Editing a minibinder against FAD-dependent thymidylate synthase

The target was a bacterial FAD-dependent thymidylate synthase, with this sequence: MQLVKPSVEILHINTDALQLIETAGRTCYKSEDKITADSAPKFSEMILKRGHESVLEHATASARFICDRGVTHEIVRHRIASYSQESTRYCDYGGAVAFVIPPWVDIEPGEYTGEDLTTIDDTLDRLWFVAMAGAEADYQHLREMGWRPEQARSVLPNSLKTEIVMTANLREWRHFFKLRCSPAAHPQMREVAIPLLAAMHAQIPVIFDDMTC

The starting design was a 64-residue minibinder: QIQEYIERIQENARKIQALLDRLHDYVGILSDEEIMNIGLEVEMNGRMILDNFVLIIREKRAQQ

Predicted structure:
């Protein structure tokens, strides 16, 4: 079986996001004559300070999450977004099934067999490892004995690795980070949301400067 | 081959017996965690046994 850490990647963010936001926003204020080559960041700063976040809806970003099925069930609760998710129906893997290591489990990413149990020190981490190895074995046995992938997948746990693409406007991304970077959010959600916020902040600082993790 | 799979099953069974002998001999002084770890190793060896049973069935089908 394969054990992996979760990850996130920005697929696309408007390189002209601030210019588009300014152009749209200045239509509302009738201040198009104030547009210069460097006015867009200050405009966005002003609208954020005033709480006029609806203008941010004119720009979008897309991100890829590699995470477990449990985390994707929470991601898709953000309704003002578009999603494309890896299908488990078409996964005919005679190869290793992949599981996502939770942040409270101290196991290195890699390829494992049942004999590797002796390399894991913590008893509860060993219990989780045995559960994942068992789920993969049950899946493969059902497949070998004649079940189809869509039947055998029924024994796979929430820790099963999946991949989801989320596309949303920048106002919705701010809402996503406010909820999902919070100390109150699930640790597995924070593990993907915090790095993604840092990555988006690095690309368009003014939109995310007021966000705290 | 089928004989190799049977030999692997026998090895896993010997490992299980050794784990049960350790439990029998030391249960009075083993910690809760040590008892659980013995149980987890027994379970993992049992899963390896089942893997080899499935391989025997697959090999028999291939010989038909």

All structures and outcomes here came from computational prediction, and none was measured at the bench.

The first trial, Arg47Ile in the binder's second helix, was predicted to strengthen binding. The starting design could not be placed on the target with confidence, but this variant could, with Ile47 lightly brushing the target's Val130, Gly134 and Ala137. These small, nonpolar residues offer nothing to offset a charge, so a compact hydrophobic side chain probably suited them better than a long, cationic one. The variant became the current lead.

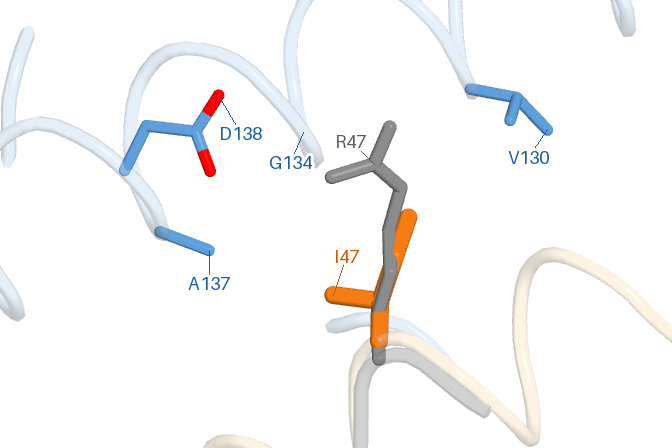
Arg47Ile beside the target's Val130, Gly134, Ala137 and Asp138, with the old side chain in gray, the new one in orange and target residues in blue. Dashes in these pictures mark polar contacts in a single prediction; some don't hold up in repeat predictions, and the text doesn't count them.

Trial 2 combined Asp51Asn, Ile57Val and Arg58Met, and predicted binding was weaker. In the current lead, Asp51 hydrogen-bonded to the target's His141, Ile57 lay against Met145, and Arg58 both packed against Glu144 and formed a salt bridge with it. The variant had no reliable placement. Methionine cannot make that salt bridge, which may have mattered, but the three edits could not be separated. All were dropped.

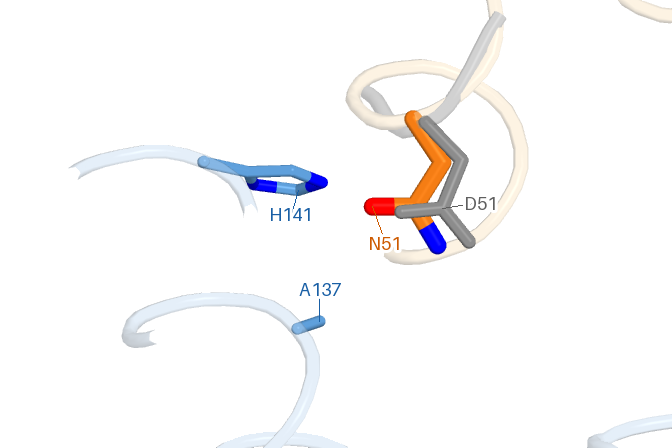
Asp51Asn near the target's Ala137 and His141, with the variant overlaid on the earlier design's pose.

Met44Tyr, in trial 3, was predicted to weaken binding. Met44 had nestled among the target's Gly114, Leu117, Phe129, Val130 and Ala133, and with tyrosine there the binding mode became uncertain. A flexible methionine can mold itself to such a hydrophobic hollow, whereas a rigid ring tipped with a hydroxyl probably fitted poorly. Methionine stayed.

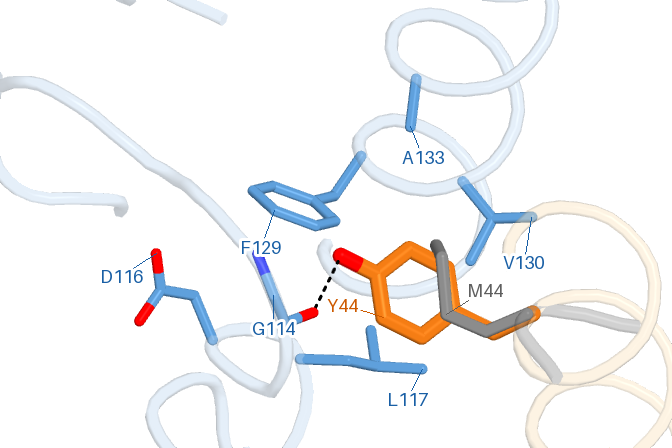
Met44Tyr among the target's Gly114, Leu117, Phe129, Val130 and Ala133.

With Leu50Gln in trial 4, the binder was predicted to bind more tightly. Both leucine and glutamine rested against the target's His141, so the contacts gave no clear explanation. An amide may simply have been more comfortable beside a polar histidine. The edit joined the current lead.

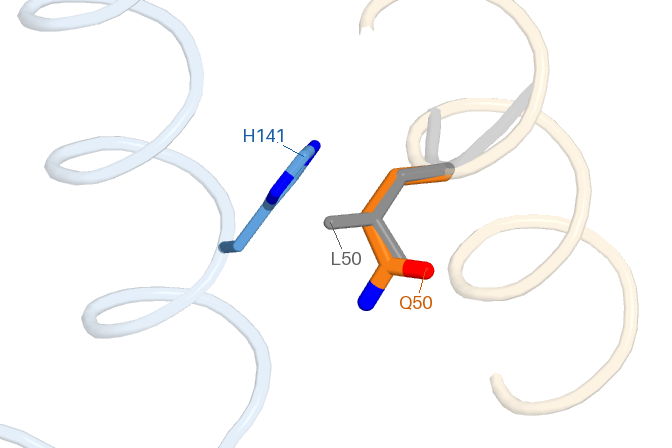
Leu50Gln next to the target's His141.

Trial 5 tried Glu33Leu, and predicted binding was much weaker. Glu33, near the start of the second helix, had packed against the target's Thr123 and hydrogen-bonded to it. Leucine has no side-chain group for that bond, and the variant lacked a dependable pose. This suggested that the polar contact helped hold that end of the helix, and Glu33 was retained.

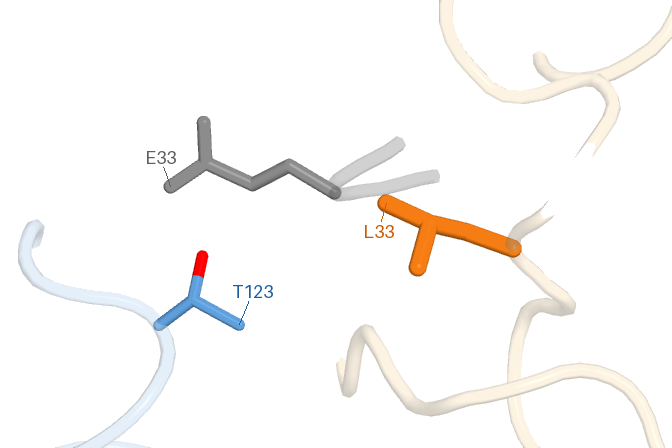
Glu33Leu by the target's Thr123, with the variant superimposed on the earlier design's pose.

In trial 6, Lys15His was predicted to weaken binding. This position lay in the binder's first helix, and neither residue made a lasting contact with the target, so the interface did not account for the result. Histidine generally favors helices less than lysine does, which offered one possible indirect cause. The edit was discarded.

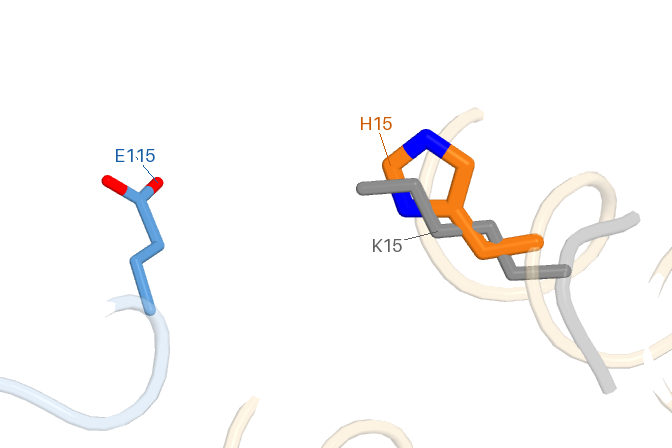
Lys15His, shown with the target's Glu115.

The pair Glu33Gln and Ile47Val made up trial 7, and the variant was predicted to bind far more weakly. Gln33 only grazed the target's Thr123, without the hydrogen bond that glutamate had made. Ile47 had been packing against Gly134, whereas the shorter valine just skimmed Ala137. Both edits were conservative, yet each loosened a contact, and either could have driven the loss. Neither was kept.

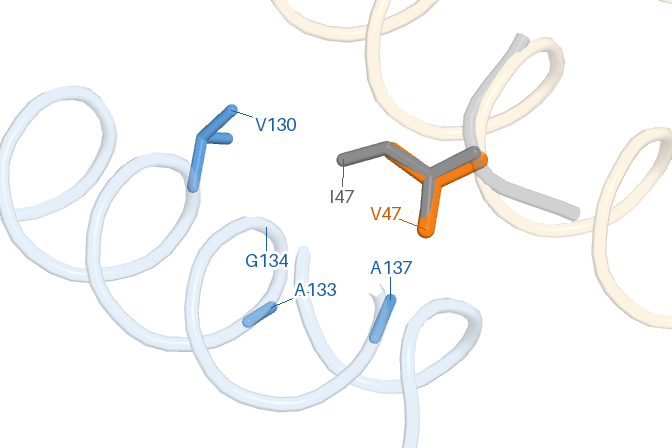
Ile47Val facing the target's Val130, Ala133, Gly134 and Ala137.

Trial 8 introduced Met36Phe and Glu41Phe, and predicted binding was stronger. Phe36 kept methionine's contact with the target's Thr123 and also reached Leu127. At position 41, a salt bridge to Arg126 gave way to a ring packed against Leu117, Thr118 and Arg126 itself. Elsewhere, the binder's Arg61 gained a hydrogen bond to the backbone of the target's Glu144, while its Leu40 lost contact with Val130. Covering more nonpolar surface plausibly outweighed the lost ion pair, though neither phenylalanine was tested alone. Both were carried forward.

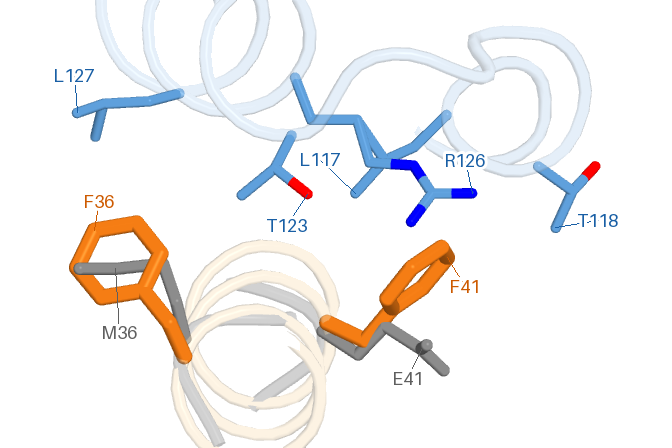
Glu41Phe and Met36Phe with the target's Leu117, Thr118, Thr123, Arg126 and Leu127.

Asp51Gln, in trial 9, left predicted binding essentially unchanged. Aspartate's hydrogen bond to the target's His141 was replaced by glutamine packing against Ala137. The binder's Met44, Ile47 and Gln50 picked up contacts with Phe129, Ala133 and Ala137, respectively, while Phe36 slipped away from Leu127. The gains and losses appeared to cancel, and the current lead stood.

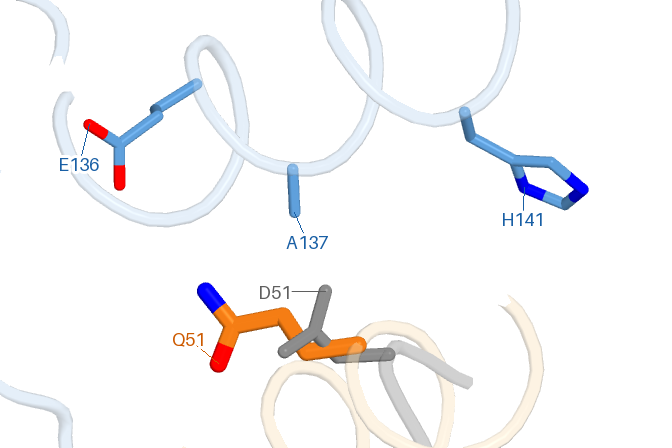
Asp51Gln near the target's Glu136, Ala137 and His141.

For trial 10, with Met44Arg and Gln50Ile, predicted binding was far weaker. Met44 had been seated against the target's Gly114, Leu117, Val130 and Ala133, and Gln50 against His141, but the variant could not be positioned with any confidence. Putting a charge into the methionine's hydrophobic site was a likely cause. Isoleucine also removed the polar group that had been favored over leucine at position 50, so it may have contributed. Both edits were set aside.

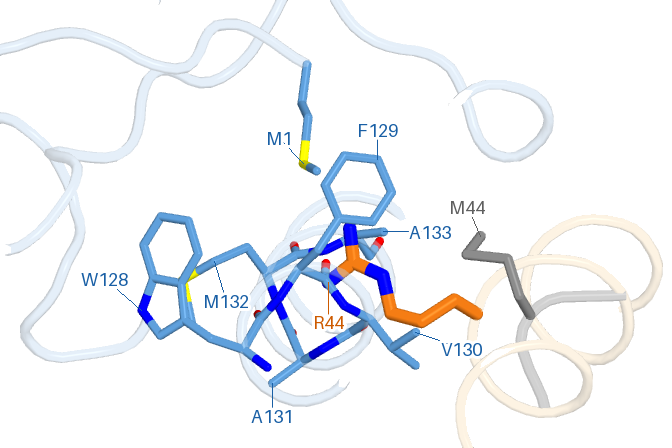
Met44Arg near the target's Phe129, Val130 and Ala133, with the variant overlaid on the earlier design's pose.

Trial 11 brought together Arg8Lys, Tyr26His and Asp51Gln, which were predicted to strengthen binding. Positions 8 and 26, both in the first helix, had no persistent target contacts before or after. Gln51 again traded the hydrogen bond to the target's His141 for packing on Ala137, and this time Gln50 went from leaning on His141 to hydrogen-bonding with it and with Asp138. Those bonds may have supplied the gain. Since Asp51Gln alone had been neutral, the first-helix edits presumably played some indirect part. All three entered the current lead.

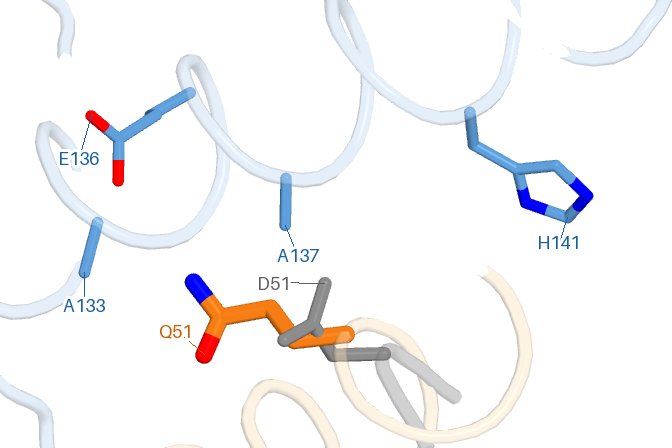
Asp51Gln alongside the target's Ala133, Glu136, Ala137 and His141.

Trial 12 made the edits Phe41Tyr, Arg58Phe and Arg61Phe, and the binder was predicted to bind much more weakly. No trustworthy pose remained. Both arginines had formed salt bridges with the target's Glu144, and Arg61 had also bonded to its backbone, none of which a phenylalanine side chain can do. Tyrosine, meanwhile, added a hydroxyl to the ring that had lain against Leu117, Thr118 and Arg126. Losing the positive charges seemed the likelier cause, although the trial could not establish that. The set was rejected.

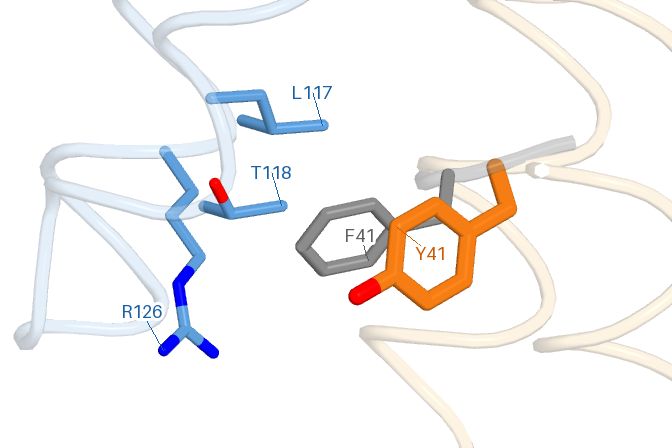
Phe41Tyr beside the target's Leu117, Thr118 and Arg126.

In trial 13, Arg58Ala on its own was predicted to weaken binding. Alanine hardly reached the target's Glu144, so the salt bridge and most of the packing disappeared, and the binder's Gln50 also lost its hydrogen bond to Asp138. This isolated a contribution from Arg58, probably through both its length and its charge, and fitted the earlier losses in which it had been replaced. The arginine stayed.

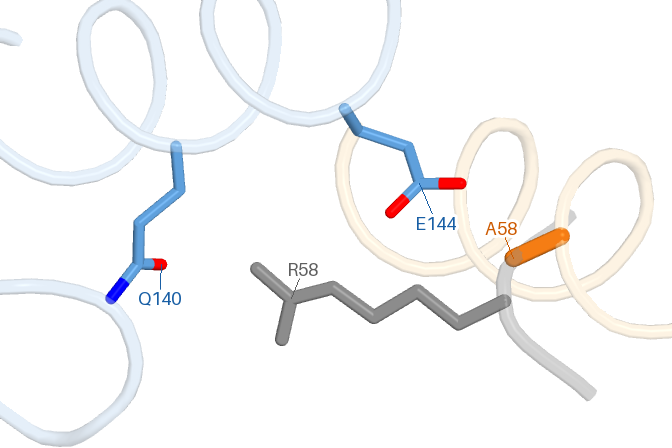
Arg58Ala opposite the target's Gln140 and Glu144.

Trial 14 was Gln63Met, and predicted binding came out stronger. The position sat at the far end of the second helix, and neither side chain consistently touched the target. The contacts therefore left the gain unexplained. Met63 became part of the current lead.

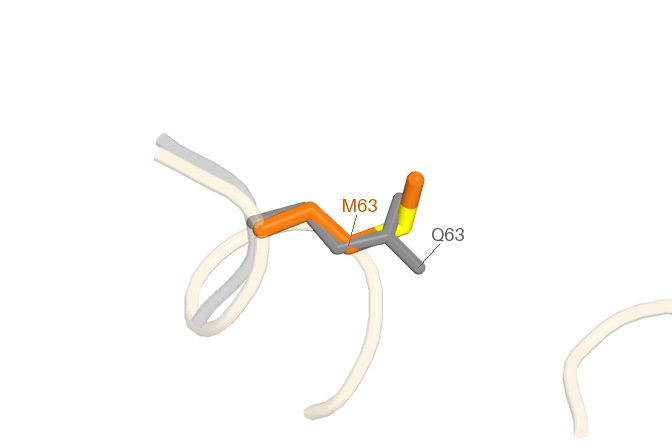
Gln63Met, with no target residue near enough to be drawn.

Glu33Leu and Gln50Lys, paired in trial 15, were predicted to weaken binding greatly. Leu33 still packed against the target's Thr123 but made no hydrogen bond. Lys50 formed a salt bridge with Asp138, in place of glutamine's hydrogen bonds to Asp138 and His141 and its packing on Ala137. Glu33Leu alone had already caused a large predicted loss in an earlier design, so the lysine's own effect was unclear, but its salt bridge did not rescue the variant. Neither edit was adopted.

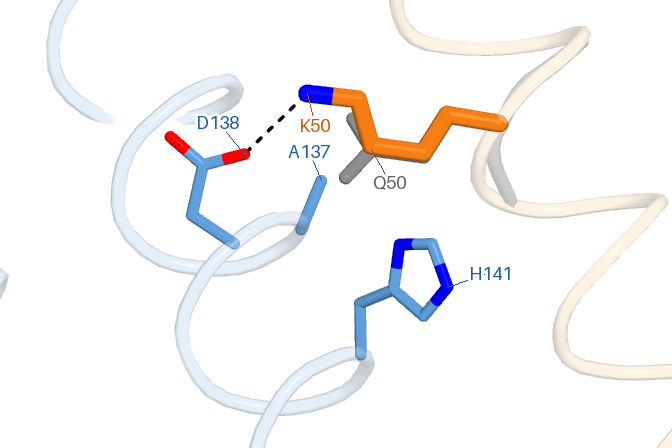
Gln50Lys near the target's Ala137, Asp138 and His141.

The best design overall came from trial 14 and carried Arg8Lys, Tyr26His, Met36Phe, Glu41Phe, Arg47Ile, Leu50Gln, Asp51Gln and Gln63Met. It had a confidently modelled interface and was predicted to bind far more tightly than the starting design.

Its sequence was: QIQEYIEKIQENARKIQALLDRLHDHVGILSDEEIFNIGLFVEMNGIMIQQNFVLIIREKRAMQ

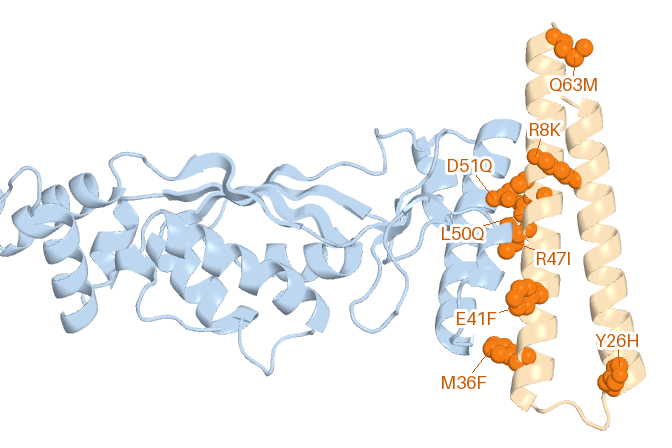
The whole final complex, with the target in pale blue, the binder in pale orange and side chains that differ from the start as orange spheres.

Taken together, the predictions favored a single binder helix lying along the target's helical surface from Gly114 to Glu144, with a hydrophobic middle and polar anchors at both ends. In the middle, they favored a flexible, nonpolar Met44 in the hollow around the target's Leu117, Phe129, Val130 and Ala133, and Ile47 over Ala133 and Gly134. Phe36 and Phe41, favored as a pair, extended the coverage to Leu127 and Thr118. The binder's Leu40, Glu43, Met48 and Val54 added packing but were never varied.

At one end, the predictions favored Glu33 hydrogen-bonded to the target's Thr123, with the untested Asn37 bonding to Thr123 and Arg126. Toward the other, they favored an amide at position 50 to engage Asp138 and His141, and arginines at 58 and 61 to pair with Glu144, the evidence being firmer for Arg58. Position 51 accepted aspartate or glutamine. The changes to avoid, on these predictions, were arginine at 47, tyrosine at 44, leucine at 33 and alanine at 58. Arginine at 44, valine at 47 and glutamine at 33 also looked unfavorable, though each was tried only alongside another edit.